The target was a phosphopantetheine-binding protein from Pseudomonas, possibly a single domain of it. Its binding site was a largely helical surface that combined aliphatic side chains and threonines with several charged residues.

Target sequence: MSLESDIQELFIAKLGSAITSKTALTDRLTDIVSLTEIIKSIENKFDVVLSDDMVAQAKTVGSLVTMVEIERDSLGRSGPRQMDY

Starting minibinder, 91 residues: SNYFRRFFGENISARDLRRILIIAKGILKQIKDRKDPALKRNLKELRDILRDLYEEVKKQKLSPEEKEEFKEVEKLYEEVEKLIDEIIEKQ

Every structure and outcome described here was computed, and no binding was measured.

In the starting model, binder helix 1 supplied most of the interface. Its Ile20, Ile23, Ile27 and Ile31 covered target Thr26, Leu29, Ile32, Thr36, Ile39 and Val55, while its Asp16, Arg18 and Arg19 formed salt bridges. Binder helix 2 lay against target Leu29, Thr30 and Ile32. Each round made substitutions in the incumbent, the best binder design up to that point.

## Round 1: I31H

I31H was computed to be strongly unfavorable and was discarded. Binder Ile31, on helix 1, had rested against target Thr26 and Leu29, whereas histidine found no lasting contact. Farther along the helix, binder Ile23 lost target Thr36 and Ile39, although a few contacts formed elsewhere. A polar, flat imidazole ring probably fitted poorly where an aliphatic side chain had met the target's leucine.

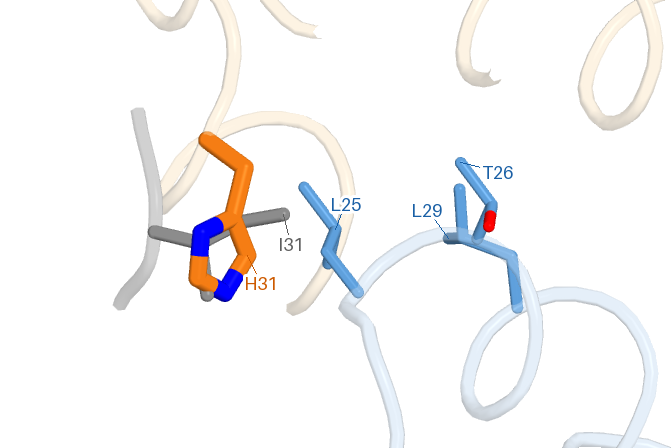
I31H beside target Leu25, Thr26 and Leu29, with the old side chain in gray, the new one in orange and target residues in blue. In every panel, a dashed line is a polar contact in that particular model; the discussion ignores those that don't recur across predictions.

## Round 2: L46E

With L46E, predicted affinity was far lower, and the starting design remained the incumbent. Binder Leu46, on helix 2, had touched target Leu29 and Ile32; glutamate kept Ile32 but exchanged Leu29 for Thr30. Binder Ile20 and Ile23 also lost contact with target Ile32. The likely cost was placing a carboxylate, which prefers water, against a nonpolar patch.

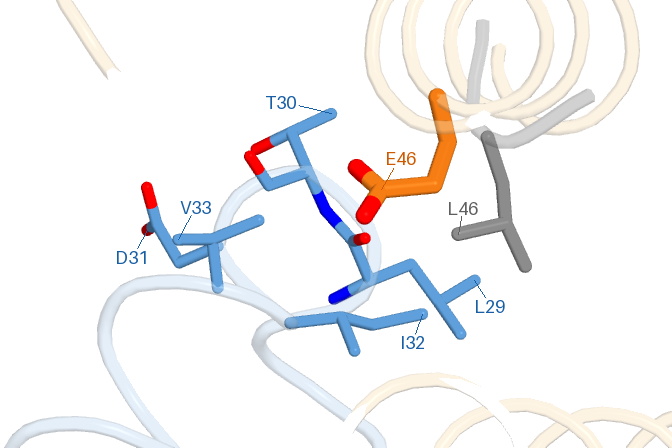
L46E with target Leu29, Thr30, Asp31, Ile32 and Val33.

## Round 3: G26F/N42H/L43M

The G26F/N42H/L43M variant underperformed badly in silico and was set aside. Binder Gly26 had only grazed target Ala56, and phenylalanine reached both Ala56 and Gln57. On helix 2, His42 kept the contact with target Thr30, and Met43 engaged target Leu29 more fully than leucine had. However, binder Ile23 lost target Thr36 and Ile39, and binder Ala24 lost target Ile32. Added bulk may have displaced helix 1, but no single substitution could be blamed.

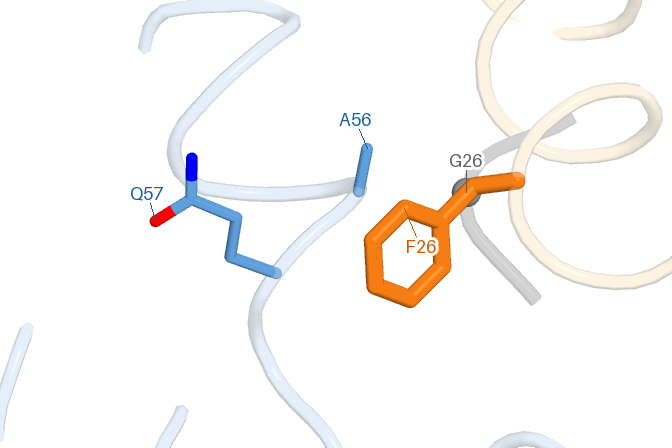
G26F with target Ala56 and Gln57.

## Round 4: I31V

I31V was computed to be roughly neutral, so the incumbent kept Ile31. Valine, shorter by one carbon, still met target Thr26 but no longer reached Leu29, and binder Leu46 lost that target leucine too. Set beside the histidine result, this suggested that aliphatic character or shape mattered more at position 31 than the Leu29 contact itself.

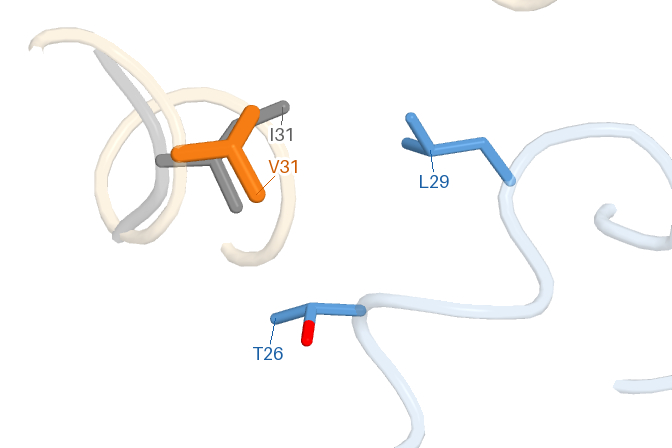
I31V with target Thr26 and Leu29.

## Round 5: E45D

Predicted affinity was essentially unchanged by E45D, which was not adopted. Binder Glu45, on helix 2, had lain against target Thr30, and the shorter aspartate only brushed it. The charge was conserved and no salt bridge to the target was at stake, so the weakened contact appeared to be a minor one.

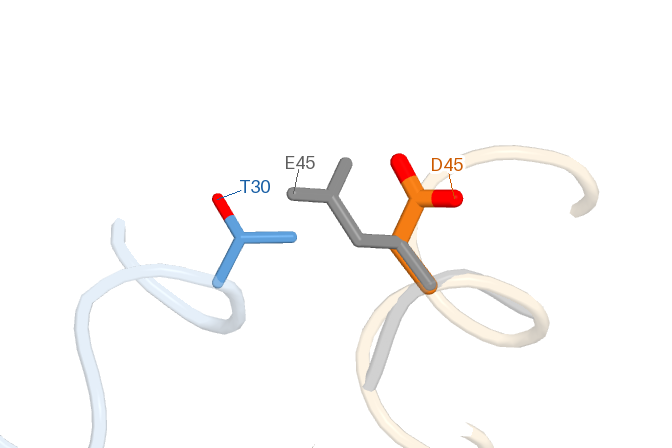
E45D with target Thr30.

## Round 6: R19I

R19I underperformed the incumbent by a wide margin in silico and was rejected. Binder Arg19, on helix 1, had packed against target Thr36 and Val55, formed salt bridges with target Glu43 and Asp52, and hydrogen-bonded to the backbone of target Leu50. Isoleucine could supply none of those polar interactions. The variant could not be placed reliably on the target, however, so there were no new contacts from which to read a cause.

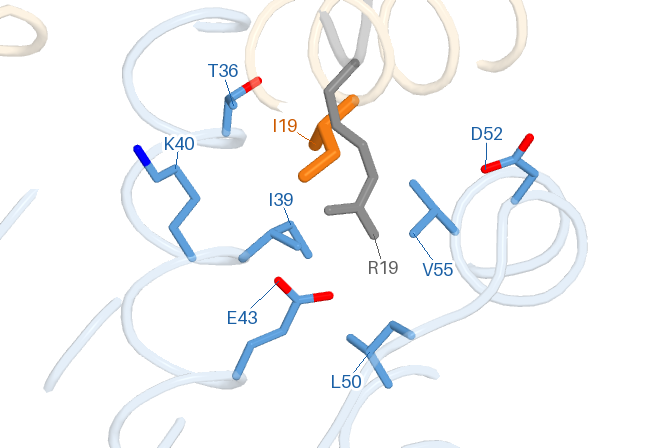
R19I with target Thr36, Ile39, Lys40, Glu43, Leu50, Asp52 and Val55.

## Round 7: I23V/Q30L/L46A

The combination I23V/Q30L/L46A gave much lower predicted affinity and was dropped. Binder Val23 retained target Ile32 and Val55 but gave up Thr36 and Ile39. Binder Leu30 touched target Thr26 and Lys59, without the hydrogen bonds that glutamine had made to the backbone of target Ala56 and Ala58. Binder Ala46 kept target Leu29 and lost Ile32. Thinner packing and missing hydrogen bonds were both plausible costs, and this round could not separate them.

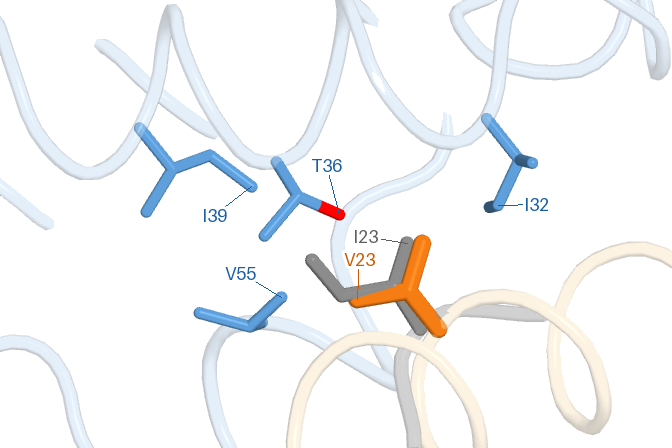
I23V with target Ile32, Thr36, Ile39 and Val55.

## Round 8: R19S

R19S performed about as well as the incumbent in silico and did not replace it. Serine traded the arginine's whole network for a hydrogen bond to target Asp52, and binder Ile23 lost target Thr36 and Ile39. The arginine's salt bridges therefore seemed dispensable, and their loss alone could not explain R19I. A more consistent inference was that this acidic part of the target accepted a polar side chain, long or short, more readily than a branched nonpolar one.

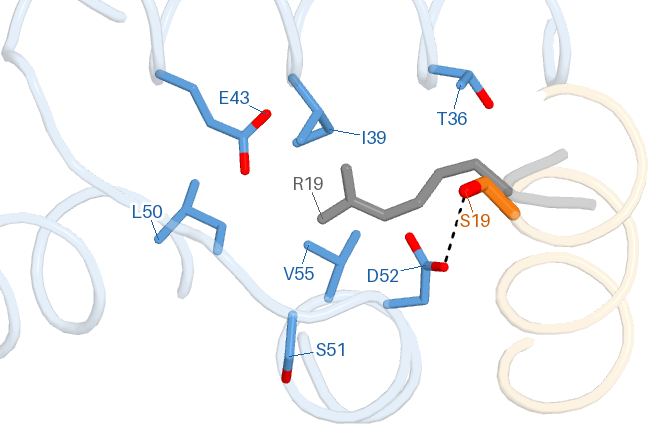
R19S with target Thr36, Ile39, Glu43, Leu50, Ser51, Asp52 and Val55.

## Round 9: Y3E

Y3E was computed to be favorable, and the variant became the incumbent. Tyr3, in the binder's N-terminal loop, had made only glancing contact with target Val33, and glutamate did the same. The contacts did not explain the gain. A charged side chain may simply have suited this peripheral position better than an aromatic ring.

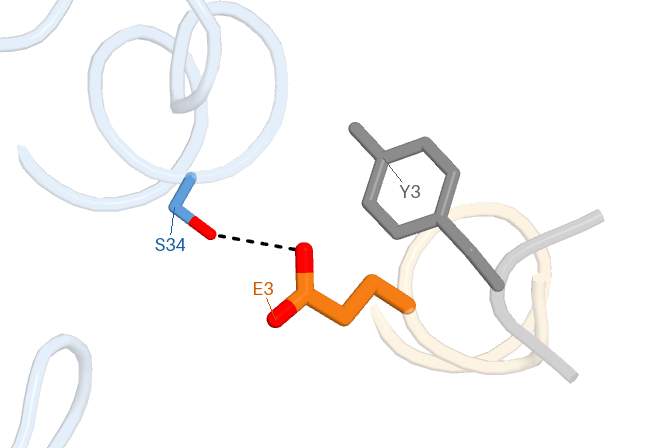
Y3E near target Ser34, with the old binder laid onto the new pose.

## Round 10: F7Y

On the new incumbent, F7Y left predicted affinity about where it was, and Phe7 was retained. This binder loop residue had by then settled against target Thr36 and Glu37. Tyrosine kept only Glu37, while neighboring binder Phe8 picked up target Val33. The loop seemed able to accommodate the extra hydroxyl by redistributing its contacts.

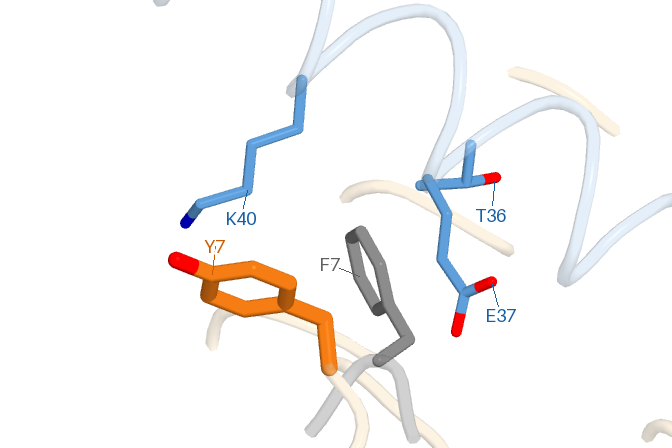
F7Y with target Thr36, Glu37 and Lys40.

## Round 11: F4E/I23L/I27L

F4E/I23L/I27L outperformed the incumbent in silico, and all three substitutions were carried forward with Y3E. On helix 1, Leu23 kept target Ile32, Ile39 and Val55 and reached Leu35 in place of Thr36. Binder Leu27 added target Leu25 to Thr26 and Leu29. In the binder's loop, Phe4 had scarcely met target Val33, and Glu4 made no stable contact.

Elsewhere, binder Ile22 gained target Val55 and Ala56. Binder Arg19 lost target Val55, binder Leu43 lost target Leu29, and the salt bridge from binder Arg34 to target Asp27 disappeared. Leucine branches one carbon farther from the backbone than isoleucine and favors helices more, which may have improved the fit to the target's aliphatic surface. The individual contributions remained unresolved.

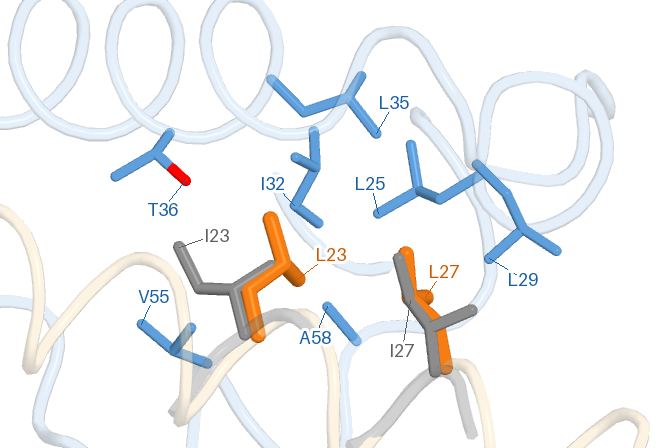
I23L and I27L with target Leu25, Leu29, Ile32, Leu35, Thr36, Val55 and Ala58.

## Round 12: I49L

The computed effect of I49L was negligible, and the incumbent stood. Binder Ile49, on helix 2, had packed against target Thr30, whereas leucine lightly touched Thr30, Ile32 and Val33. Exchanging a firm contact for several faint ones apparently made little difference here.

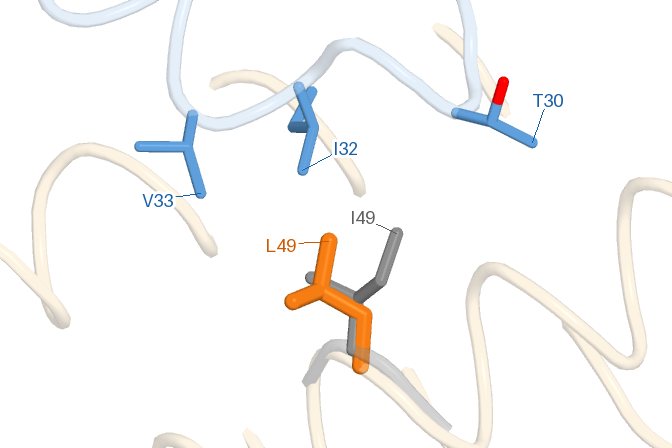
I49L with target Thr30, Ile32 and Val33.

## Round 13: F7R/E66D/E69N

F7R/E66D/E69N roughly matched the incumbent in silico and was not kept. Binder Phe7 had contacted target Val33 and Glu37, but arginine found no consistent partner. Positions 66 and 69, on binder helix 3, had no steady contact with the target before or after, and binder Glu72 came close to the similarly charged target Asp52. Unless the substitutions offset one another, the aromatic ring at position 7 contributed little.

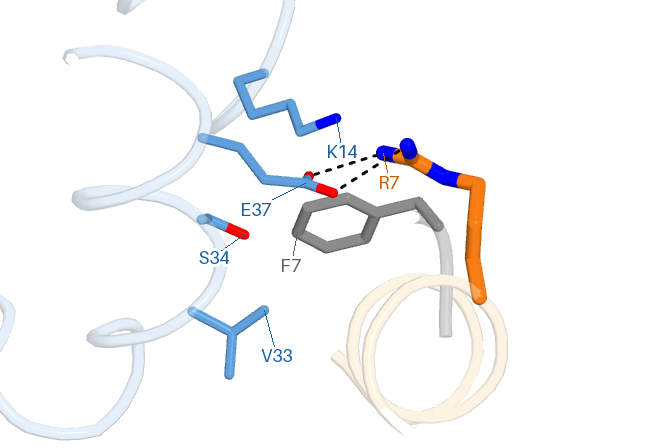
F7R with target Lys14, Val33, Ser34 and Glu37.

## Round 14: R18E

The charge reversal R18E made little difference to predicted affinity, so Arg18 stayed on binder helix 1. Its salt bridge with target Asp52 gave way to a close pair of negative charges, and binder Asp16 lost its bridge to target Lys40. Meanwhile, binder Arg15 formed a new salt bridge with target Asp52. That replacement, perhaps with screening by water, may have absorbed the cost.

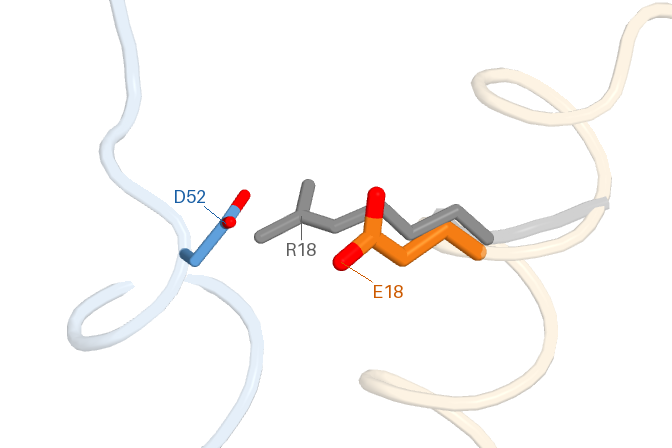
R18E with target Asp52.

## Round 15: L46V

L46V was computed to be about neutral and was not carried forward. Binder Leu46 had rested on target Ile32; valine met target Leu29 and Thr30 instead, and binder Ile49 lost its own contact with Thr30. Together with L46E, tested on an earlier incumbent, this suggested that position 46 tolerated a modest change in nonpolar shape much better than a negative charge.

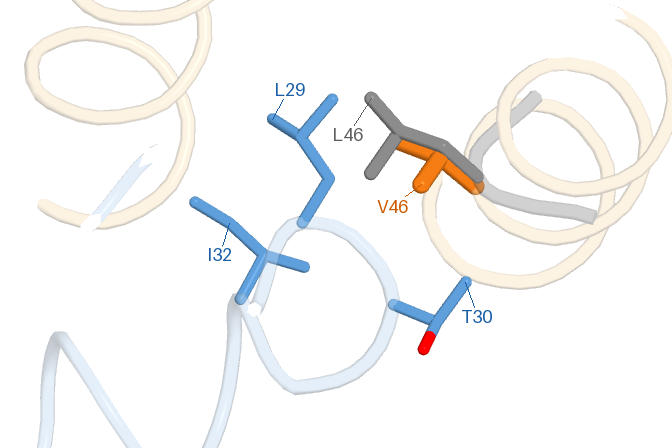
L46V with target Leu29, Thr30 and Ile32.

## Round 16: R18N/R19V/N42A

Predicted affinity was far lower for R18N/R19V/N42A, leaving the incumbent in place. Binder Asn18 lost the salt bridge to target Asp52. Binder Val19 touched target Thr36 but lacked the arginine's polar links to target Glu43, Asp52 and the Leu50 backbone. Binder Ala42 only skimmed target Thr30, where asparagine had packed, and binder Ile22 lost target Ala56.

Valine at position 19 recalled the branched, nonpolar isoleucine of round 6. Removing both arginines may also have left the target's acidic patch short of partners, although neither explanation was tested alone.

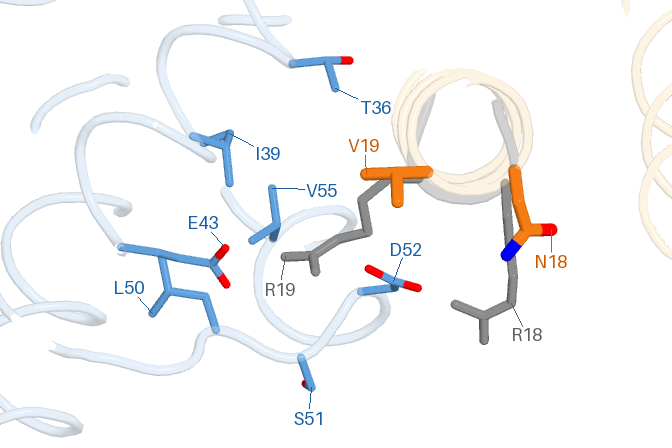
R19V and R18N with target Thr36, Ile39, Glu43, Leu50, Ser51, Asp52 and Val55.

## Round 17: L23I/L27N/R34K

L23I/L27N/R34K was computed to be highly unfavorable and was rejected. Restoring binder Ile23 recovered target Thr36 but lost Leu35 and Ile39. Binder Asn27 kept target Thr26 while losing Leu25 and Leu29, and Lys34, in a binder loop, lost the arginine's faint contact with Thr26. Binder Ile20 and Ile22 also shed nonpolar contacts, though binder Phe8 gained target Lys40 and binder Leu43 regained target Leu29. A polar amide facing the target's leucines was a plausible cause, but it was not isolated from the other substitutions.

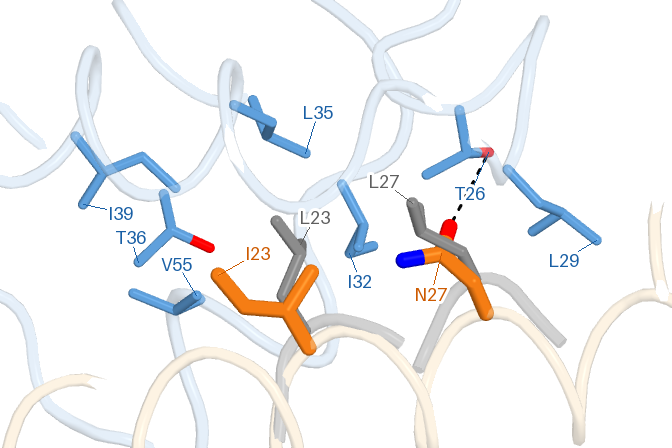
L23I and L27N with target Thr26, Leu29, Ile32, Leu35, Thr36, Ile39 and Val55.

## The resulting design and its lessons

The best design was the incumbent from round 11, which carried Y3E/F4E/I23L/I27L. Its predicted affinity was much higher than that of the starting binder, and its interface was modelled with confidence.

Final sequence: SNEERRFFGENISARDLRRILILAKGLLKQIKDRKDPALKRNLKELRDILRDLYEEVKKQKLSPEEKEEFKEVEKLYEEVEKLIDEIIEKQ

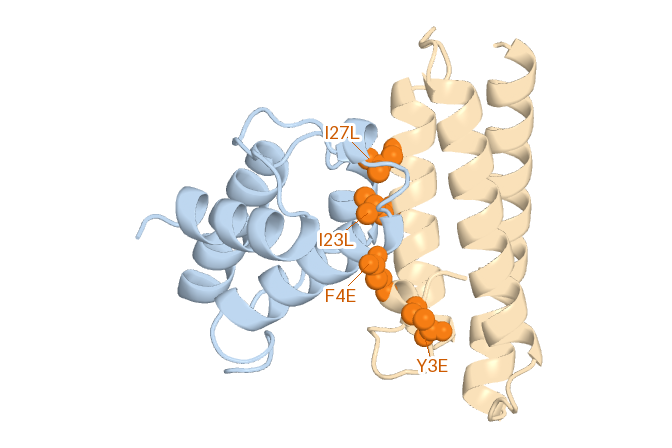
The whole final complex, with the target in pale blue, the binder in pale orange and the side chains changed by Y3E/F4E/I23L/I27L as orange spheres.

The predictions favored an aliphatic face on binder helix 1, built from positions 20, 22, 23, 27 and 31 and covering target Leu25, Leu29, Ile32, Leu35, Ile39 and Val55. The best version had leucines at 23 and 27, introduced together with Glu4, and kept Gln30 hydrogen-bonded to the target backbone. Binder position 31 accepted isoleucine or valine, and position 46 on helix 2 accepted leucine or valine. Near target Glu43 and Asp52, binder position 19 did best with a polar residue, either arginine or serine. Glutamate was preferred to tyrosine at position 3, while positions 7, 18, 45 and 49 each tolerated change without gain.

The predictions argued most directly against histidine at binder position 31, glutamate at 46 and isoleucine at 19. Combined substitutions gave less certain warnings against a bulky residue at 26, a polar one at 27, smaller side chains at 23 and 46 together with loss of Gln30, and removal of both Arg18 and Arg19.